# Editing a nanobody against hydroxymyristoyl-ACP dehydratase

The target is hydroxymyristoyl-ACP dehydratase from Aeromonas: MDSSLLPALLARQVTSDGVQLLLHLSADLPWFAGHFPGAPLLPGVTQLQLAIHFARAEKLFTGEFQGMDQLKFQRPLRPDDRCWLILRAHGDGQLRFEYRLGSAEDVDTLPLASNGRVKLS

The binder starts as this nanobody, numbered sequentially along the chain: QVQLVETGGGLVQPGGSLRLSCTASGFSFSISIMTWYRQAPGKQRELVAVIMGLGGPANYTDSVRGRFTISRDNTKNMVYLQMNSLKPEDTAVYYCNVLGEDSWGQGTQVTVSS

Here is the predicted structure of the unmutated complex.
């Protein structure tokens, strides 16, 4: 129903501590508009929000949001990019996310775009 | 249990303004992507506006851009839709929702007529 607001999910893999999701950042996503004419990119706050959204949809946490830290945005995510969103839940109330550019299934070989930690209760 | 209660609708003349409110409960509001949709008689429900949580941005469908403003108050678990320069084609039942939720509130009727 709301697929125009979210990246398309191309692949989903369960991992030992979470999930990883291959996403297509359609140029039609509303989050690119107005974020630098001539050089559109996915805003860092949008990357964080989408990571939390998918983590909740994957039932990786049940608690309340308590904060975030260790946010790093090193490479841009651009319209029509494919990227892996890697979500790791540790039983101490923490969710870690990272975005890696590309679509290769060995995600550790891909350039890191961004990462961070979300604290949950 | 997700609960969504829309209020603030009414009858206004073209060019008028209304402010819709949505009270939300049953989920972690501050980290949720919140939406407004509308449904005119005989038409499918359509997205009007969306706002990210965590201080993130908002966006709008083209037909309301520049006239409508979505906002949220995380301390009250409320979402608002300020509607200015209303047109007869804005007549619809308006619904708020959290992204990914399949159930809907009753909505609030907005009627723009002279």
């Amino acid at each position: 129903m709301d697929s125009s607001l979210l990246p398309a999910l191309l692949a989903r893999q369960v991992t030992s501590d979470g999930v990883q999701l291959l996403l297509h950042l359609s140029a039609d996503l509303p989050w690119f508009a107005g974020h630098f004419p001539g050089a559109p990119l996915l805003p860092g706050v949008t990357q964080l929000q989408l990571a939390i959204h998918f983590a909740r949809a994957e039932k990786l946490f049940t608690g309340e949001f308590q904060g975030m830290d260790q946010l790093k945005f090193q490479r841009p995510l651009r319209p029509d990019d494919r990227c892996w969103l890697i979500l790791r839940a540790h039983g101490d109330g923490q969710l870690r996310f990272e975005y890696r550019l590309g679509s290769a299934e060995d995600v550790d070989t891909l350039p890191l775009a961004s990462n961070g930690r979300v604290k949950l209760s | 249990q997700v609960q969504l209660v829309e209020t603030g609708g009414g009858l206004v003349q073209p060019g008028g303004s209304l402010r819709l409110s949505c009270t939300a409960s049953g989920f972690s509001f501050s980290i949720s992507i919140m939406t407004w949709y509308r449904q005119a008689p005989g038409k499918q429900r359509e997205l009007v506006a969306v706002i990210m949580g965590l201080g993130g941005p908002a966006n709008y469908t083209d037909s309301v851009r520049g006239r409508f403003t979505i906002s949220r108050d995380n301390t009250k678990n409320m979402v608002y839709l300020q509607m200015n320069s209303l047109k007869p084609e804005d007549t619809a039942v308006y619904y708020c929702n959290v992204l990914g939720e399949d159930s809907w509130g009753q909505g609030t009727q907005v009627t723009v007529s002279s």

All structures and outcomes here are computed predictions, and no binding has been measured.

## Step 1: M52->V/G53->H

Would M52->V/G53->H hurt the binder's grip on the target? Yes, it is predicted to hurt badly.

In the binder's CDR2 loop, M52 rests against target W31, T46 and Q49, while the G53 backbone hydrogen-bonds to Q49. The variant cannot be placed reliably on the target. Valine may lack methionine's reach, or histidine may crowd the loop. The starting design remains the parent sequence, the best so far and the base for the next edits.

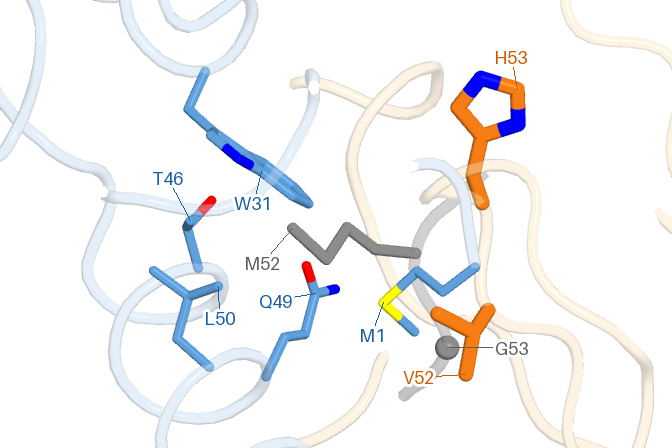
M52->V/G53->H near target W31, T46 and Q49, with old side chains in gray, new ones in orange and target residues in blue. These views use one predicted model apiece and draw its polar contacts as dashes; some don't hold up in repeat predictions, and the text doesn't count them.

## Step 2: I31->F/S32->D/L99->M

What verdict describes the predicted effect of I31->F/S32->D/L99->M on binding? Decline, and a large one.

In CDR1, binder I31 nestles among target I52, F61 and F65, and S32 hydrogen-bonds to target R56. In CDR3, L99 meets target L6 and H53. No convincing complex emerges after the edits. Phenylalanine might overfill the space at 31, but no single edit can be blamed, and all are dropped.

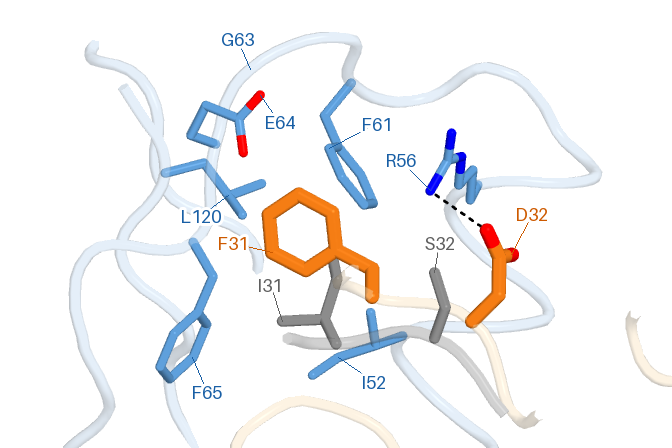
I31->F/S32->D beside target I52, R56, F61 and F65.

## Step 3: F27->S/L99->V

Does F27->S/L99->V leave binding intact? Yes, and it is predicted to improve it.

Binder position 27 in CDR1 goes from grazing target R56 to grazing E64, and its neighbor S28 gains a hydrogen bond from its backbone to E64. The shorter V99 keeps target L6 but gives up H53. A small adjustment of CDR1 may explain the gain, though either edit could be responsible. Both enter the parent sequence.

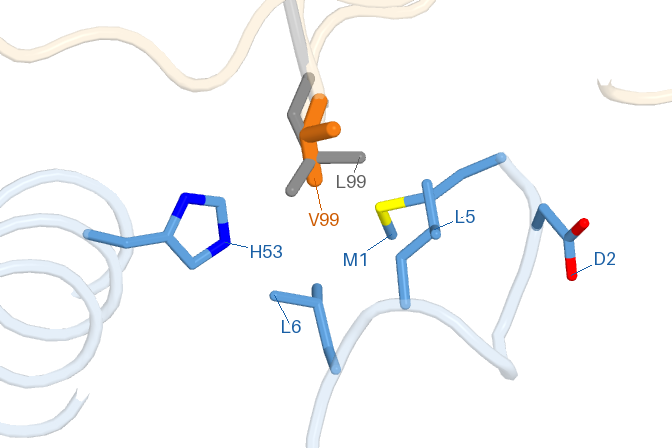
L99->V among target D2, L5, L6 and H53.

## Step 4: S28->N/G53->N

Is stronger or weaker the word for binding after S28->N/G53->N? Weaker, by a wide predicted margin.

Binder S28 hydrogen-bonds with target G63 and E64, and the G53 backbone with target Q49. The variant has no dependable docked arrangement, so its contacts cannot be read. It shares the loss of G53 with step 1, which casts suspicion on that edit without isolating it. The parent sequence stands.

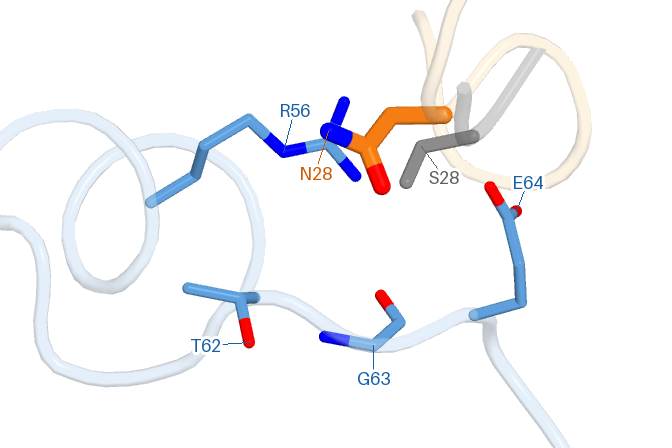
S28->N next to target R56, G63 and E64.

## Step 5: P57->I

Does P57->I give a binder at least as good as the parent sequence? Yes, and it is predicted to surpass it.

The CDR2 proline only brushes target W31, V45 and T46. Isoleucine settles against W31, P43 and V45, and the backbone of binder L54 gains a hydrogen bond to target Q49. A larger nonpolar side chain probably covers this hydrophobic patch better, and removing the proline ring may let the loop adjust. The edit is kept.

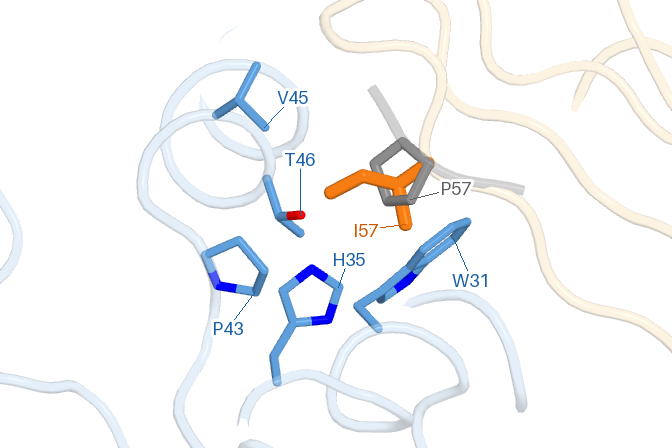
P57->I with target W31, P43, V45 and T46.

## Step 6: S30->V/M52->N/N59->L

Which better describes S30->V/M52->N/N59->L, a stronger binder than the parent sequence or a weaker one? A much weaker one, the prediction says.

Beforehand, binder S30 skims target F65, M52 lies against target W31, T46 and Q49, and N59 hydrogen-bonds to the backbone of target P30. No trustworthy complex is modelled afterward. Short, polar asparagine seems a poor substitute for methionine, and a leucine side chain cannot make the bond to P30, so either could contribute. None of the edits stays.

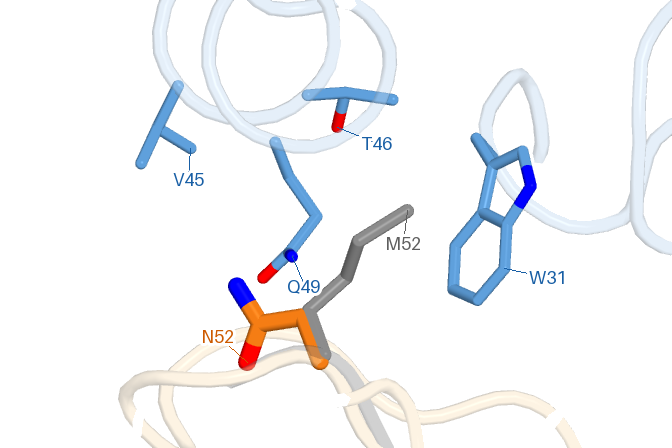
M52->N, overlaid on the earlier design's pose, near target W31, V45, T46 and Q49.

## Step 7: L54->I/N59->R

Would L54->I/N59->R weaken the binder's hold? No, it is expected to help.

Both sit in CDR2. I54 retains leucine's contacts with target L48, Q49 and F65 and adds I52. R59 preserves the contacts with target P30, adds a hydrogen bond to the A33 backbone and leans on W31. Isoleucine's branching may fit the hydrophobic surface better, while arginine offers a long stem for packing and a tip suited to backbone carbonyls. The pair shares the credit and is carried forward.

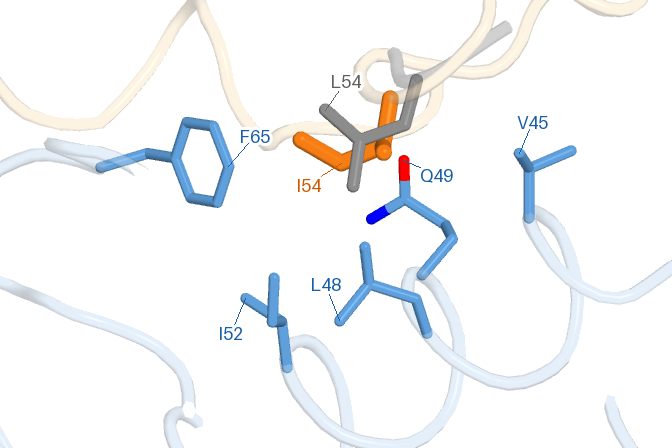
L54->I among target L48, Q49, I52 and F65.

## Step 8: G56->N

What effect is G56->N predicted to have on binding? None, or nearly so.

Neither residue at this CDR2 position makes lasting contact with the target, which probably explains the tolerance. The parent sequence keeps its glycine.

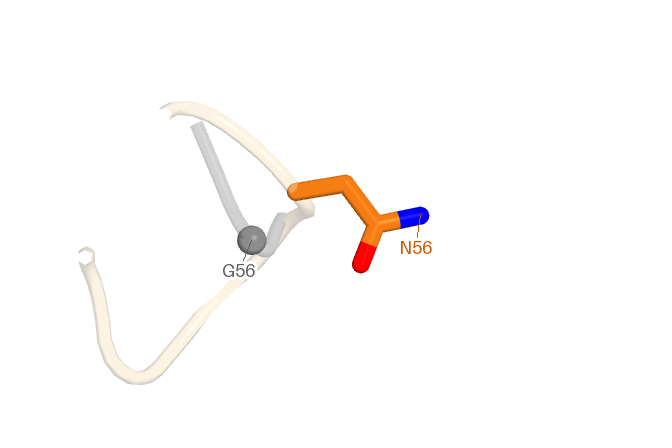
G56->N, with no target residue near enough to show.

## Step 9: T35->Y/G100->I

Does binding come through T35->Y/G100->I intact? No, it is predicted to be severely impaired.

Binder T35 in CDR1 hardly reaches target L5, whereas tyrosine presses on both L5 and D2. In CDR3, I100 meets target H53 and R56 but loses the hydrogen bond that glycine's backbone makes to D2. The added bulk may disturb the fit around the target's N-terminus despite the new contacts. Both edits are discarded.

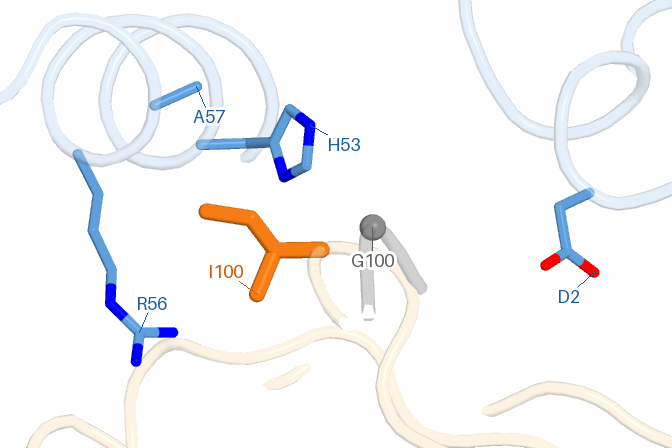
G100->I near target D2, H53 and R56.

## Step 10: S30->D/S32->D

Is binding stronger or weaker with S30->D/S32->D? Weaker, as modelled.

Binder D32 turns serine's hydrogen bond with target R56 into a salt bridge. However, D30 puts a negative charge beside target E64, which S30 only grazes. Binder S28 also loses its contacts with R56, and I54 its packing against target Q49. Repulsion and these losses plausibly outweigh the salt bridge, and both serines stay.

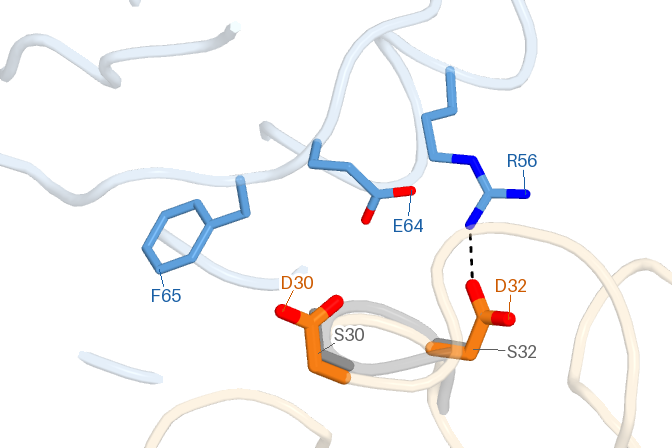
S30->D/S32->D beside target R56, E64 and F65.

## Step 11: S32->E/I33->L/V99->L

With the parent sequence as the bar, does S32->E/I33->L/V99->L clear it? No, its predicted binding falls far short.

Locally, each edit adds something: E32 forms a salt bridge with target R56, L33 reaches target W31 as well as Q49, and L99 extends from target L6 to L5 and H53. Yet binder I54 stops packing against target Q49 and I52. The new side chains may shift the binder enough to loosen CDR2. None is retained.

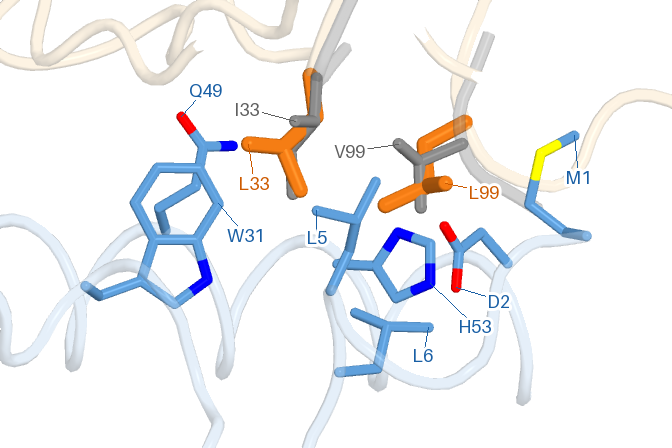
I33->L/V99->L with target L5, L6, W31, Q49 and H53.

## Step 12: G100->V

Does G100->V make a stronger binder than the parent sequence, or a weaker one? A weaker one, by prediction.

Valine touches target H53, but the backbone hydrogen bond to target D2 disappears, as do binder S28's contacts with target R56. This edit acts alone and echoes step 9, suggesting that a side chain branched close to the backbone prevents the loop shape that reaches D2. Glycine stays.

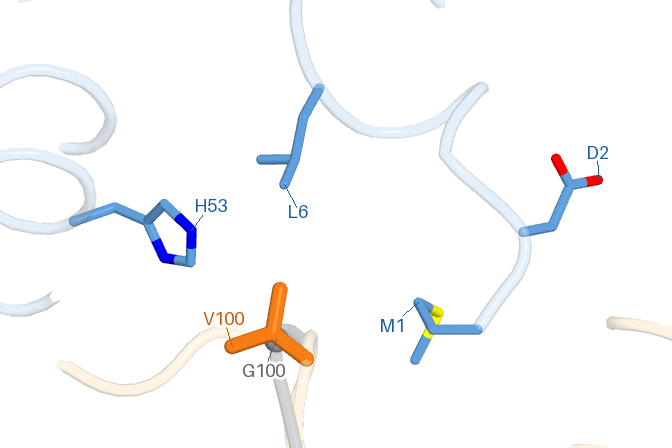
G100->V near target D2, L6 and H53.

## Step 13: T35->M/R59->V

Would T35->M/R59->V hurt how the binder sticks? Yes, the predicted damage is large.

M35 makes firmer contact with target L5 than threonine does. V59 still touches target P30, but loses arginine's hydrogen bonds and its contact with W31. Binder S32 also lets go of target R56, and I54 packs less fully. Losing arginine is a plausible cause, although bulk at 35 may matter too. The parent sequence is unchanged.

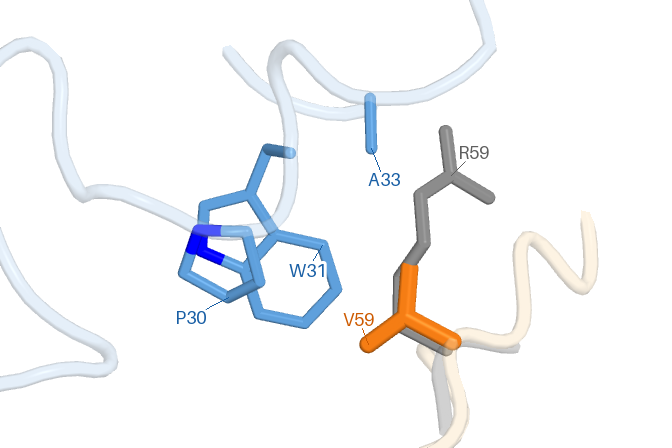
R59->V beside target P30, W31 and A33.

## Step 14: M52->F/I57->L/G100->N

Which word sums up the predicted binding change from M52->F/I57->L/G100->N? None, essentially.

F52 keeps methionine's partners and adds target V45, while L57 holds target W31 and V45 but loses P43. N100 touches target H53 and, unlike valine or isoleucine, preserves the backbone bond to D2, perhaps because asparagine can adopt glycine-like backbone shapes. Gains and losses may cancel, and the edits are not adopted.

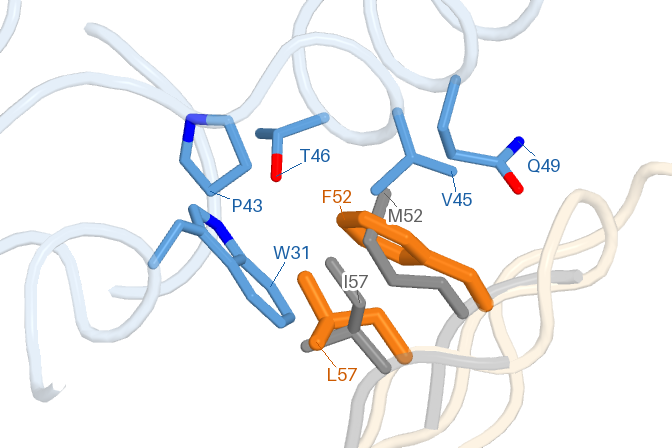
M52->F/I57->L among target W31, P43, V45, T46 and Q49.

## Step 15: S27->F/S28->Q/E101->D

Does S27->F/S28->Q/E101->D preserve binding? Yes, and the computed binding improves.

Binder S28 uses its backbone to bond with target R56 and E64. The longer Q28 instead hydrogen-bonds to the backbone of target G63 and F65 and lies along E64. Position 27 returns to phenylalanine, again just brushing R56, and position 101 in CDR3 has no stable contact either way. Glutamine's reach is the likeliest explanation, though it is not tested alone. All three edits join the parent sequence.

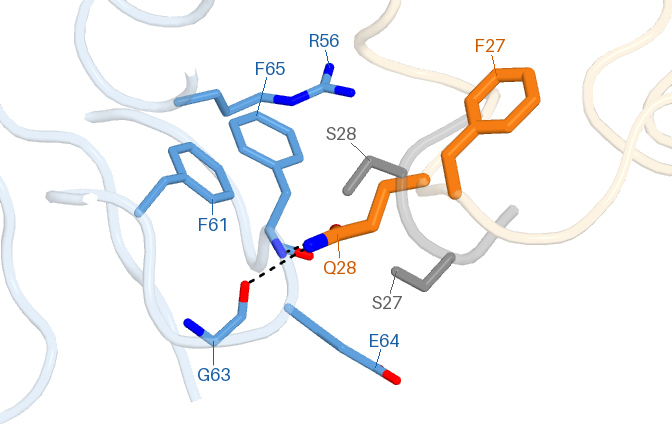
S27->F/S28->Q next to target R56, G63, E64 and F65.

## Step 16: G53->Q

Stronger or weaker: which fits binding with G53->Q? Weaker, according to the prediction.

Position 53 keeps its backbone hydrogen bond to target Q49. The changes appear over in CDR1, where binder S30 gains a hydrogen bond to target E64, but Q28 loses its packing there and its bond to target F65. The local contacts do not explain the decline, though a side chain at 53 might nudge the neighboring loop. The edit is dropped.

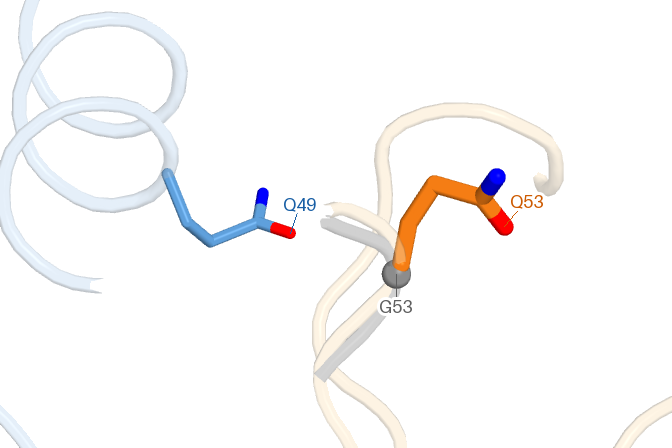
G53->Q beside target Q49.

## Step 17: V50->L

Does V50->L at least match the parent sequence? No, it is predicted to bind far less well.

Binder V50 in CDR2 sits against target L5 and W31. Leucine adds P30, and binder I33 picks up W31, but I57 loses target W31 and P43, and R59 loses W31 too. The extra carbon seems to displace useful packing around the tryptophan, so valine stays.

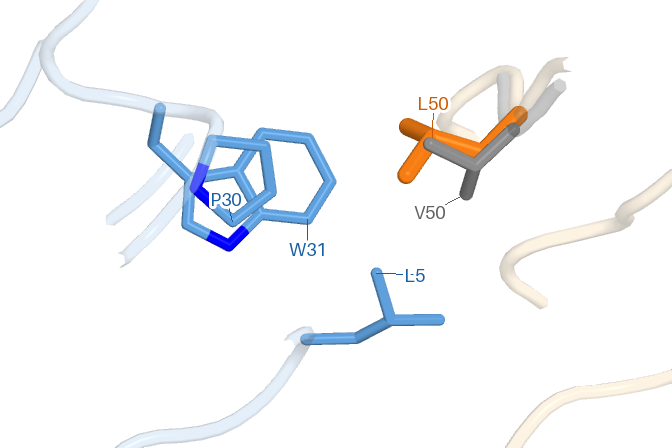
V50->L with target L5, P30 and W31.

## What this target wants from a binder

The best design comes from step 15 and is predicted to bind far better than the start. It carries S28->Q/L54->I/P57->I/N59->R/L99->V/E101->D: QVQLVETGGGLVQPGGSLRLSCTASGFQFSISIMTWYRQAPGKQRELVAVIMGIGGIARYTDSVRGRFTISRDNTKNMVYLQMNSLKPEDTAVYYCNVVGDDSWGQGTQVTVSS

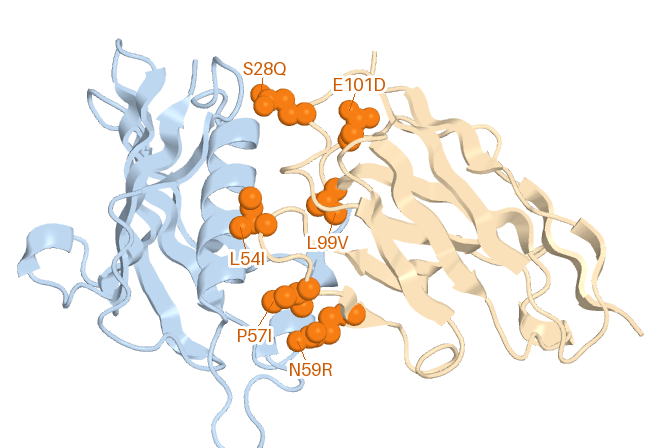
The whole final complex, with the target in pale blue, the binder in pale orange and side chains that differ from the start as orange spheres.

The predictions favor a closely fitted hydrophobic CDR2. Binder V50, M52 and I57 gather around target W31, while I54 joins CDR1's I31 against target I52 and F65. Position 50 does better with compact valine than with leucine, and 57 with isoleucine than with proline. Position 52 appears to prefer a large nonpolar residue, with phenylalanine tolerated alongside other edits.

Around that core, the favored designs use long polar side chains, Q28 and R59, to reach the target's backbone, and a small neutral S32 to meet target R56. Glycines at 53 and 100 supply backbone bonds to target Q49 and D2, respectively. Binder V99 and the framework residues Y37 and L47 also hold the target's N-terminal stretch.

The predictions argue against replacing G53 or putting valine or isoleucine at 100. Bulk at 35 and acidic residues at 30 or 32 also look unfavorable, though these appear only in combined edits. Above all, they favor edits that leave the surrounding packing in place, since a new contact or salt bridge often comes with losses elsewhere.